A nanobody against a bacterial CRM domain-containing protein

One leucine sits on a loop near the end of our target, a bacterial CRM domain-containing protein, and the starting nanobody gathers a cluster of side chains around it. We will follow a ranked series of variants, comparing each with the working design, the best so far. However plausible they look, all the structures and binding effects here are computed, not measured.

Here is the target: MESGSEDQPRLTGAERSKLRSLAQTLDPKVFVGKAGVNTGIANLLAEAFRNADLVKVRFTAEREEMDKQAQELAKLTESEVIGSVGRTATFFKLGAEIE

And here is the starting nanobody: EVQLVESGGGLVQAGGSLRLSCAASGFISGITVTGWYRQAPGKQRVVVASILISGLARYANSVKGRFTISRDNAKNTVYLQMNSLKPEDTAVYYCARRTVLTSPKDASWGQGTQVTVSS

Computed backbone of the complex, before any changes:
Amino acid sequence: MESGSEDQPRLTGAERSKLRSLAQTLDPKVFVGKAGVNTGIANLLAEAFRNADLVKVRFTAEREEMDKQAQELAKLTESEVIGSVGRTATFFKLGAEIE
Amino acid sequence: EVQLVESGGGLVQAGGSLRLSCAASGFISGITVTGWYRQAPGKQRVVVASILISGLARYANSVKGRFTISRDNAKNTVYLQMNSLKPEDTAVYYCARRTVLTSPKDASWGQGTQVTVSS
């Protein structure tokens, strides 16, 4: 019995570049404070993804810690970080609902 | 403007398989997302699977491992292979095409194809 599950295609470099450009038009919808990433923040991001494929998150942490928090948040929400600018990172997840 | 036509629906026994097709005419520029949605009687239309032109795909939890979305770029067609069908999968299935920043409500929609799974 061989699984039909193959490596999923990943976002291409061209797709990532376009998504980063589109992210410049977004306002942050989720905010990570001094308490950092937790289940509550992950739930807020998951809710934001219900109607959107791209969500910008603002952090209070410095760059190195922000990058770790973003990776953790992406794992918790099954999303992907496509880029960061300053204290923000933008997350991508396909599957937006109508409402 | 994009026009979408779904096909491949029908009546099938539980455990069976169907393959839906969404053929598109016309183009949308930008990062294009094609999704399959379904609407069961008395329920809201919900996403089943979505795919980018590159092939990156995502599935609703209720269909993971049973459904596969794919595309044939030469034919401008997106497919939904549905295996291990359950009565709960009974619905009208719609395809939608949009850009990644466009809300699904503003997508181009097909007219739908009925899938009925009998126990």

Numbering is sequential along each chain, not by an antibody scheme. Our leucine is target Leu94, met by the binder's CDR1 and CDR2 loops. Beyond it, target Ala96, Glu97 and Ile98 lie against the framework and CDR3. A target helix presents Glu15, Lys18, Leu19 and Leu22, while target Asp53 pairs with binder Arg98.

We begin with Val33Arg in CDR1, which ranks far worse. The valine rests against target Leu94, and with arginine the prediction finds no reliable pose. A long, charged side chain probably cannot fit where a small hydrophobic one meets the leucine.

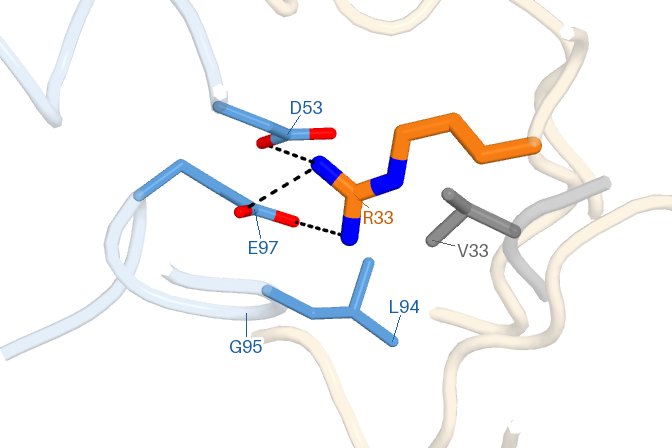
Val33Arg is shown with target Asp53, Leu94, Gly95 and Glu97, with the old side chain gray, the new one orange and target residues blue. Each close-up shows one of several predicted models, with close polar atoms joined by dashes; some don't hold up in repeat predictions, and the text doesn't count them.

Lys replaces Leu in the CDR3 edit Leu101Lys, and the ranking is about unchanged. Like the leucine, the lysine lies against target Leu22, and it adds a hydrogen bond to target Thr25. Its hydrocarbon stem seems to stand in for leucine, but without a net gain we keep the original.

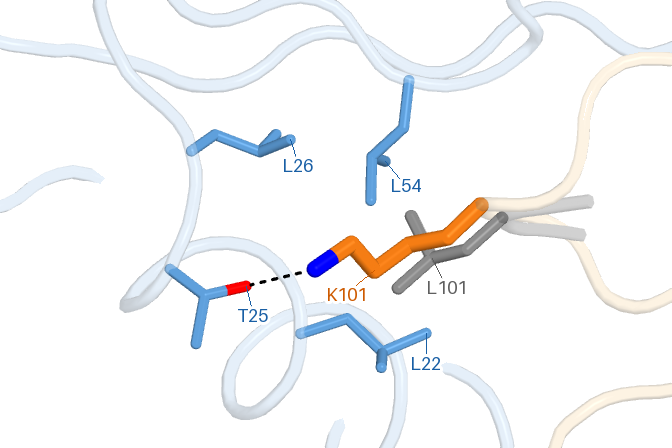
Leu101Lys is shown with target Leu22, Thr25, Leu26 and Leu54.

Ile51His, in CDR2, comes out ahead in the prediction. Either side chain only grazes target Leu94, so direct contact does not explain the gain. Elsewhere, binder Leu56 gains packing on target Phe92 and Leu94, while binder Val100 loses it on target Asp53. The effect may be indirect, through the loop's shape. His51 enters the working design.

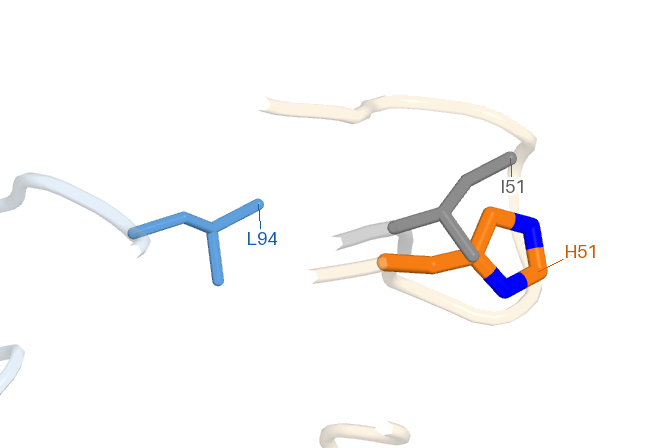
Ile51His is shown beside target Leu94.

Now we pair the reversal His51Ile with Leu56Ser, also in CDR2, and the variant ranks lower. Leu56 lies against target Leu11, Phe92 and Leu94; the serine instead touches target Pro9 and hydrogen-bonds to the backbone of target Arg10. Position 51 remains marginal, and new contacts with the target's N-terminal tail do not compensate. This variant alone cannot tell us which edit is costly.

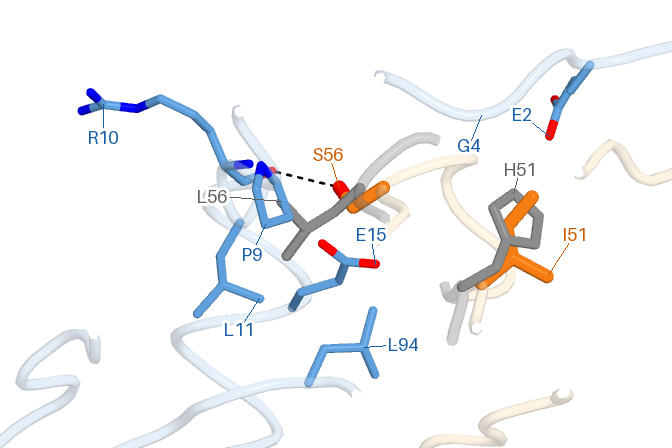
Leu56Ser and His51Ile are shown with target residues including Pro9, Arg10, Leu11 and Leu94.

With Gly30Gln in CDR1 and Ser54Lys and Arg58Trp in CDR2, the modelled interface deteriorates. Gln30 finds no steady partner. Lys54 loses the serine's hydrogen bond to target Glu15 and forms no salt bridge, despite its complementary charge. Trp58 covers target Leu94 and Gly95 but lacks the arginine's hydrogen bond to the Leu94 backbone. The pose also shifts, parting binder Leu101 from target Leu22, and any of these changes could contribute.

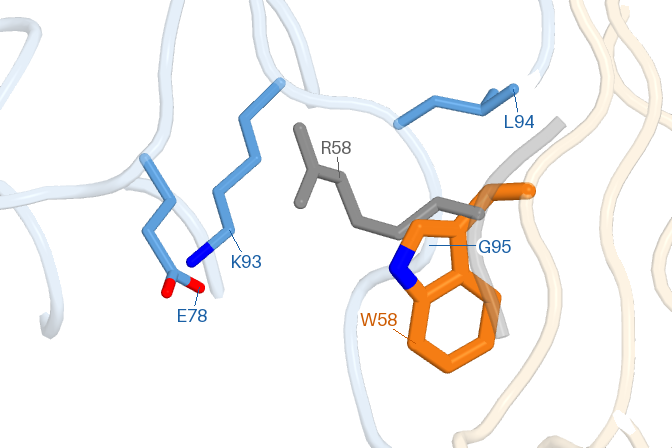
Arg58Trp is shown with target Glu78, Lys93, Leu94 and Gly95.

Leu56Ser by itself ranks about level with the working design. The leucine's hydrophobic packing goes, and the nanobody shifts. Binder Val100 gains a backbone hydrogen bond with target Asp53, while framework Tyr37 and Arg45 lose contacts with target Ala96 and Ile98, respectively. The gains and losses apparently cancel, so we keep Leu56. This also suggests that removing His51 is what hurts the earlier pair.

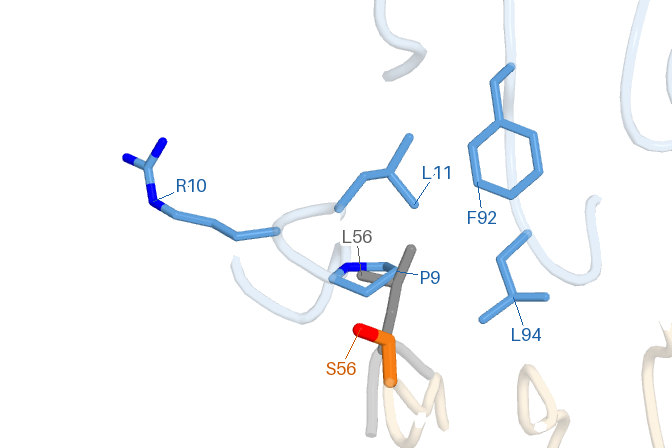
Leu56Ser is shown with target Pro9, Arg10, Leu11, Phe92 and Leu94.

Next, Leu56Ser comes with Ser54Gly in CDR2 and Arg98Lys in CDR3, and this variant is expected to be a stronger binder. Gly54 gives up the serine's hydrogen bond to target Glu15, but in a shifted pose that glutamate is held by the backbone of binder Gly55 and by both backbone and side chain of Ser56. Backbone amides and a hydroxyl suit a carboxylate, and glycine's flexibility may help the loop present them.

Lys98 preserves the salt bridge to target Asp53, whose backbone now pairs with binder Val100. Binder Ile31 trades target Glu15 for Leu22, while framework Val47 lets go of target Glu97. Since Ser56 alone is neutral, the gain seems to need one or both of its companions. We carry all three edits forward.

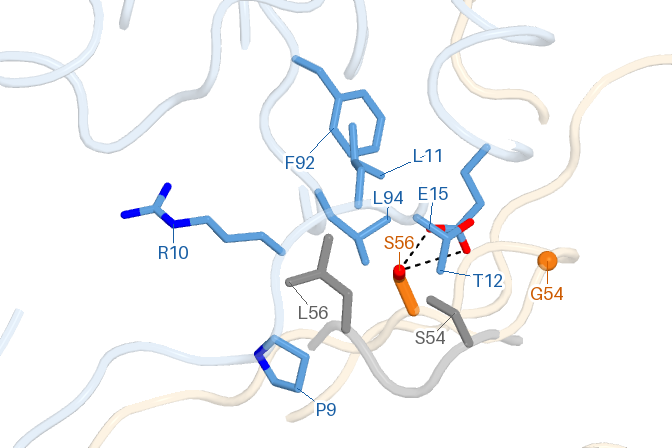
Leu56Ser and Ser54Gly are shown with target residues including Leu11, Glu15, Phe92 and Leu94.

Val100Asn and Pro104Leu, both in CDR3, together rank far lower. In the working design, Val100 touches target Leu19 and pairs its backbone with target Asp53 and Leu54, while Pro104 sits against target Ala96 and Ile98. The variant cannot be placed with confidence. A polar amide may suit the leucine poorly, or losing proline may loosen the loop; we cannot separate the two.

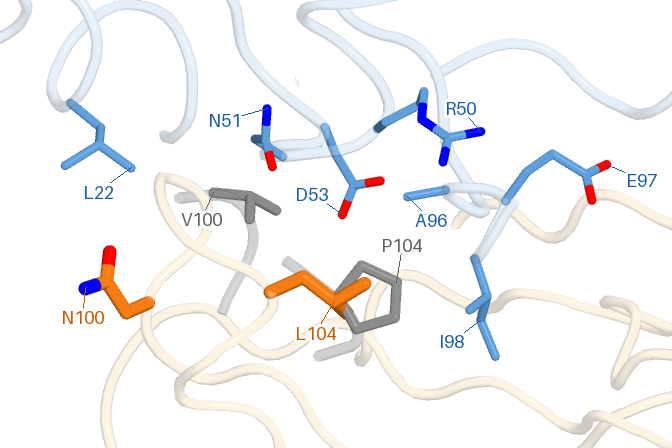
Pro104Leu and Val100Asn are overlaid on the working design's pose, with target residues including Asp53, Ala96 and Ile98.

Ala57Leu in CDR2, with Leu101Ile and Ser103Thr in CDR3, comes out far behind in the prediction. Position 57 stays at the fringe. Thr103 retains the serine's contacts with target Asn51 and adds a hydrogen bond. The visible loss is at binder position 101, where leucine now spans target Leu22, Leu26 and Leu54, but isoleucine reaches only Leu22. Branching closer to the backbone may fit this patch poorly, though that edit is not isolated.

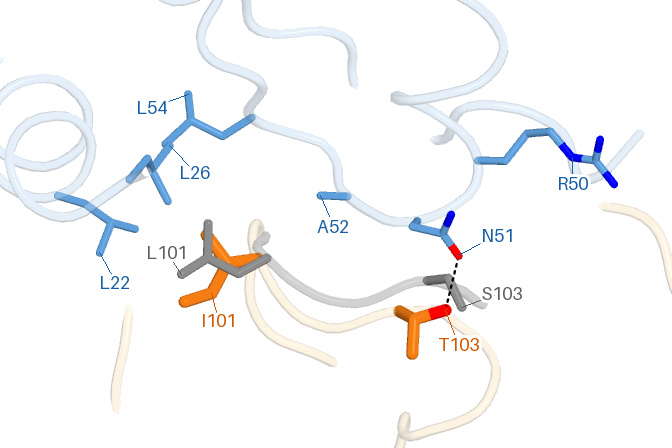
Leu101Ile and Ser103Thr are shown with target residues including Leu22, Leu26, Asn51 and Leu54.

Combining Ile31Gln in CDR1 with Lys98Ser in CDR3 gives what is expected to be a much weaker binder. Ile31 lies along the target helix at Lys18, Leu19 and Leu22, and Lys98 pairs with target Asp53. The edits make a hydrophobic contact polar and remove a complementary charge. No convincing complex emerges, and either change could be responsible.

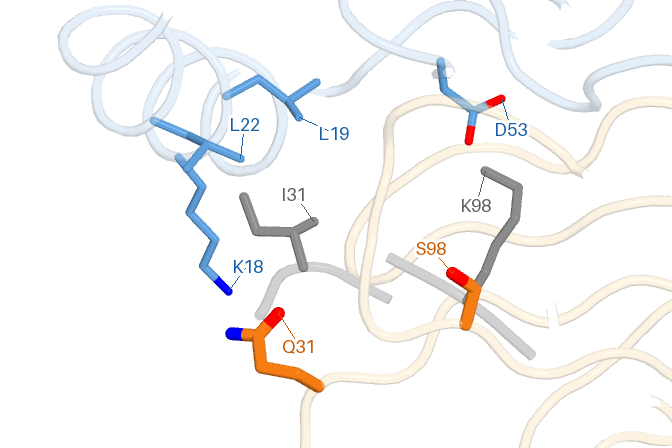
Ile31Gln and Lys98Ser are overlaid on the working design's pose, with target Lys18, Leu19, Leu22 and Asp53.

Leu52Asn and Arg58Leu in CDR2, with Pro104Met in CDR3, rank far worse. Leu52 contacts target Glu15, Phe92 and Leu94, and Arg58 leans on that same leucine while forming a salt bridge with target Glu78. We have no trustworthy pose for the variant, so lost hydrophobic packing, lost charge and lost proline rigidity all remain possible causes.

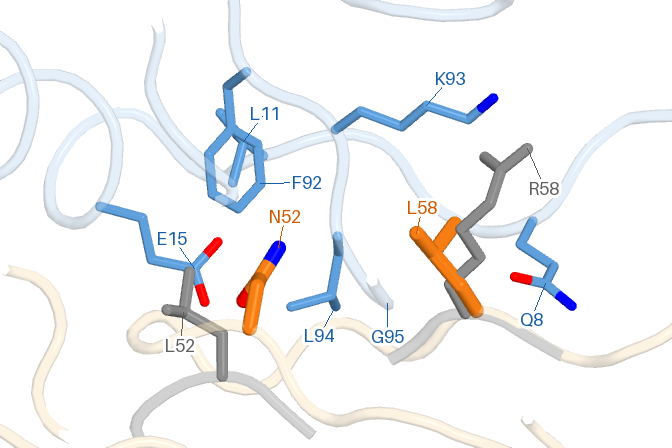
Arg58Leu and Leu52Asn are overlaid on the working design's pose, with target residues including Glu15, Phe92, Lys93 and Leu94.

Arg58Lys alone leaves the ranking essentially where it is. The lysine still rests on target Leu94 and hydrogen-bonds to its backbone. It loses the salt bridge to target Glu78, but also avoids the like charge of target Lys93. That bridge therefore looks dispensable, although Arg58 stays in the working design.

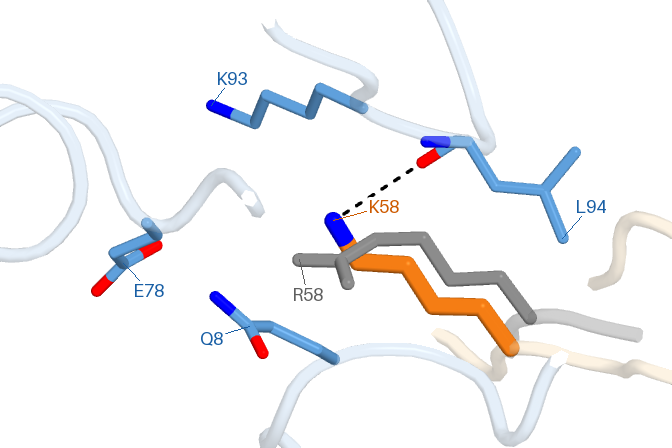
Arg58Lys is shown with target Gln8, Glu78, Lys93 and Leu94.

With Gly54Asn, Ser56His and Pro104Gly, the modelled interface deteriorates sharply. The first two edits alter the CDR2 turn that holds target Glu15, and the third removes the ring lying against target Ala96 and Ile98. A crowded turn or a floppier CDR3 could explain it, but the pose is too uncertain to say.

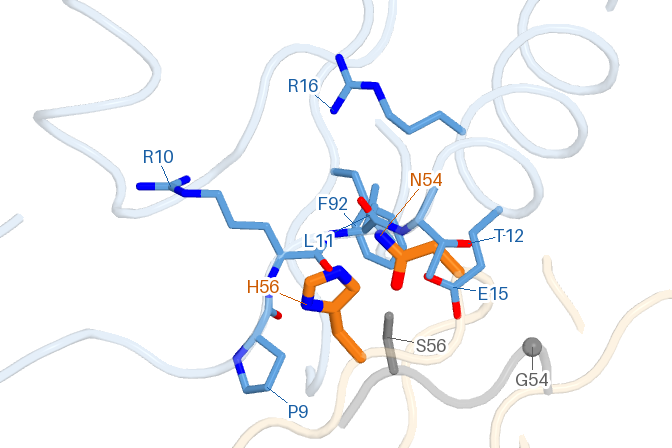
Ser56His and Gly54Asn are overlaid on the working design's pose, with target residues including Thr12, Glu15 and Arg16.

The combination of Gly54Arg, Arg58Trp and Val100Asn ranks far lower. It puts a large side chain in the turn beside target Glu15, removes the charge facing target Glu78, and sets a polar group where valine meets target Leu19. No dependable pose results. Tryptophan at 58 and asparagine at 100 each appear in an earlier losing variant, but neither is tested alone.

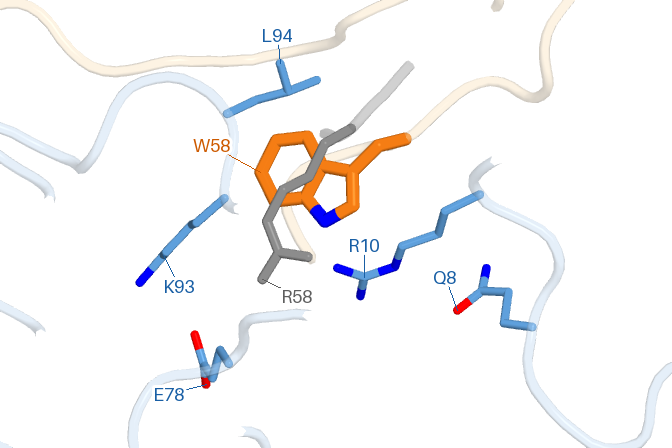
Arg58Trp is shown with target Gln8, Arg10, Glu78, Lys93 and Leu94.

Leu52Tyr, a single edit, comes out far behind in the prediction. The tyrosine still reaches target Phe92 and Leu94 but no longer touches target Glu15. The nanobody shifts, breaking the hydrogen bonds from binder Gly55 to target Glu15 and from binder Tyr37 to target Ala96, and rearranging contacts around target Ile98. The larger ring probably fits only by displacing its surroundings.

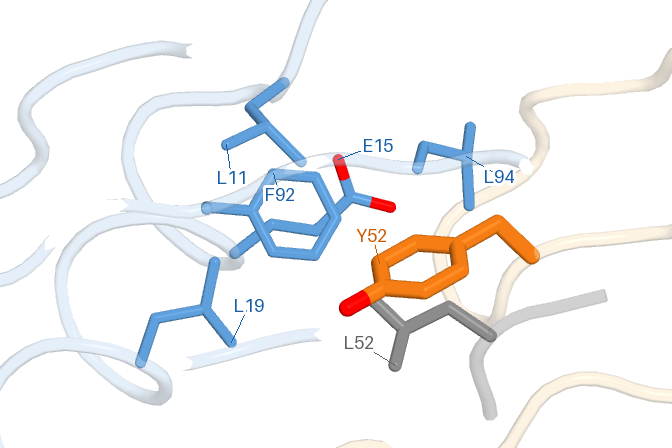
Leu52Tyr is shown with target Leu11, Glu15, Leu19, Phe92 and Leu94.

Ile53Glu and Ala57Thr, both in CDR2, together rank higher. The isoleucine has no lasting target contact, whereas the glutamate forms a salt bridge with target Lys18. Thr57, like the alanine, only brushes target Leu94, and framework Val47 regains contact with target Glu97. The new charge pair is the likeliest explanation, though the edits are not separated. Both join the working design.

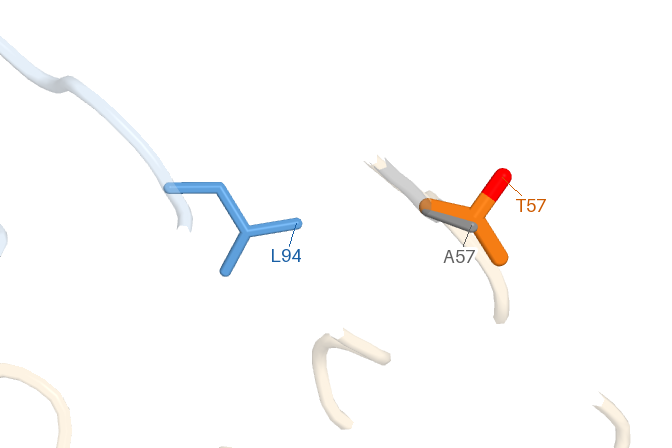
Ala57Thr is shown beside target Leu94.

That makes this variant the best of the series. It carries Ile51His, Ile53Glu, Ser54Gly, Leu56Ser, Ala57Thr and Arg98Lys, ranks far better than the start, and has a confidently predicted interface.

Here is its sequence: EVQLVESGGGLVQAGGSLRLSCAASGFISGITVTGWYRQAPGKQRVVVASHLEGGSTRYANSVKGRFTISRDNAKNTVYLQMNSLKPEDTAVYYCARKTVLTSPKDASWGQGTQVTVSS

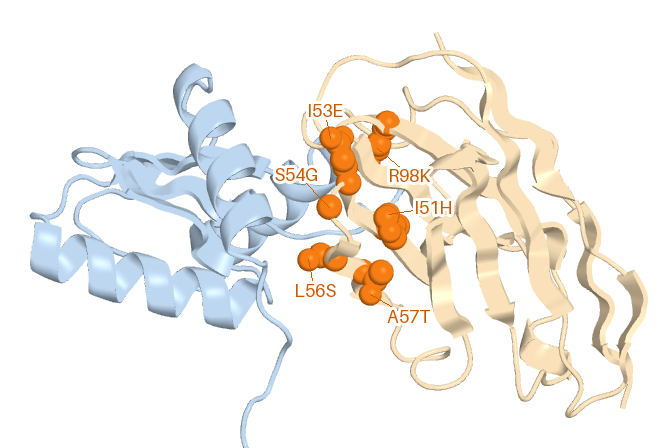
The final complex is shown with the target pale blue, the binder pale orange and the side chains that differ from the start as orange spheres.

So what does this target want from a binder? Around target Phe92 and Leu94, the predictions favor modestly sized hydrophobic side chains, binder Val33 and Leu52, with arginine or lysine at binder position 58. Along the leucine-rich helix they favor keeping binder Ile31, Val100 and Leu101, although lysine is tolerated at 101 in the starting design. Binder Pro104 and framework Tyr37, Arg45, Val47 and Trp109 cover the target's tail.

For polar contacts, they favor a glycine-rich turn ending in binder Ser56 at target Glu15, binder Glu53 opposite target Lys18, and a positive charge at binder position 98 opposite target Asp53, with CDR3 pairing backbone to backbone nearby. Binder His51 is preferred too, for reasons the contacts leave open. The predictions argue most directly against arginine at binder position 33 and tyrosine at 52. More tentatively, since those edits come in groups, they discourage crowding the CDR2 turn, replacing Pro104, putting isoleucine at 101, or making binder positions 31 and 100 polar.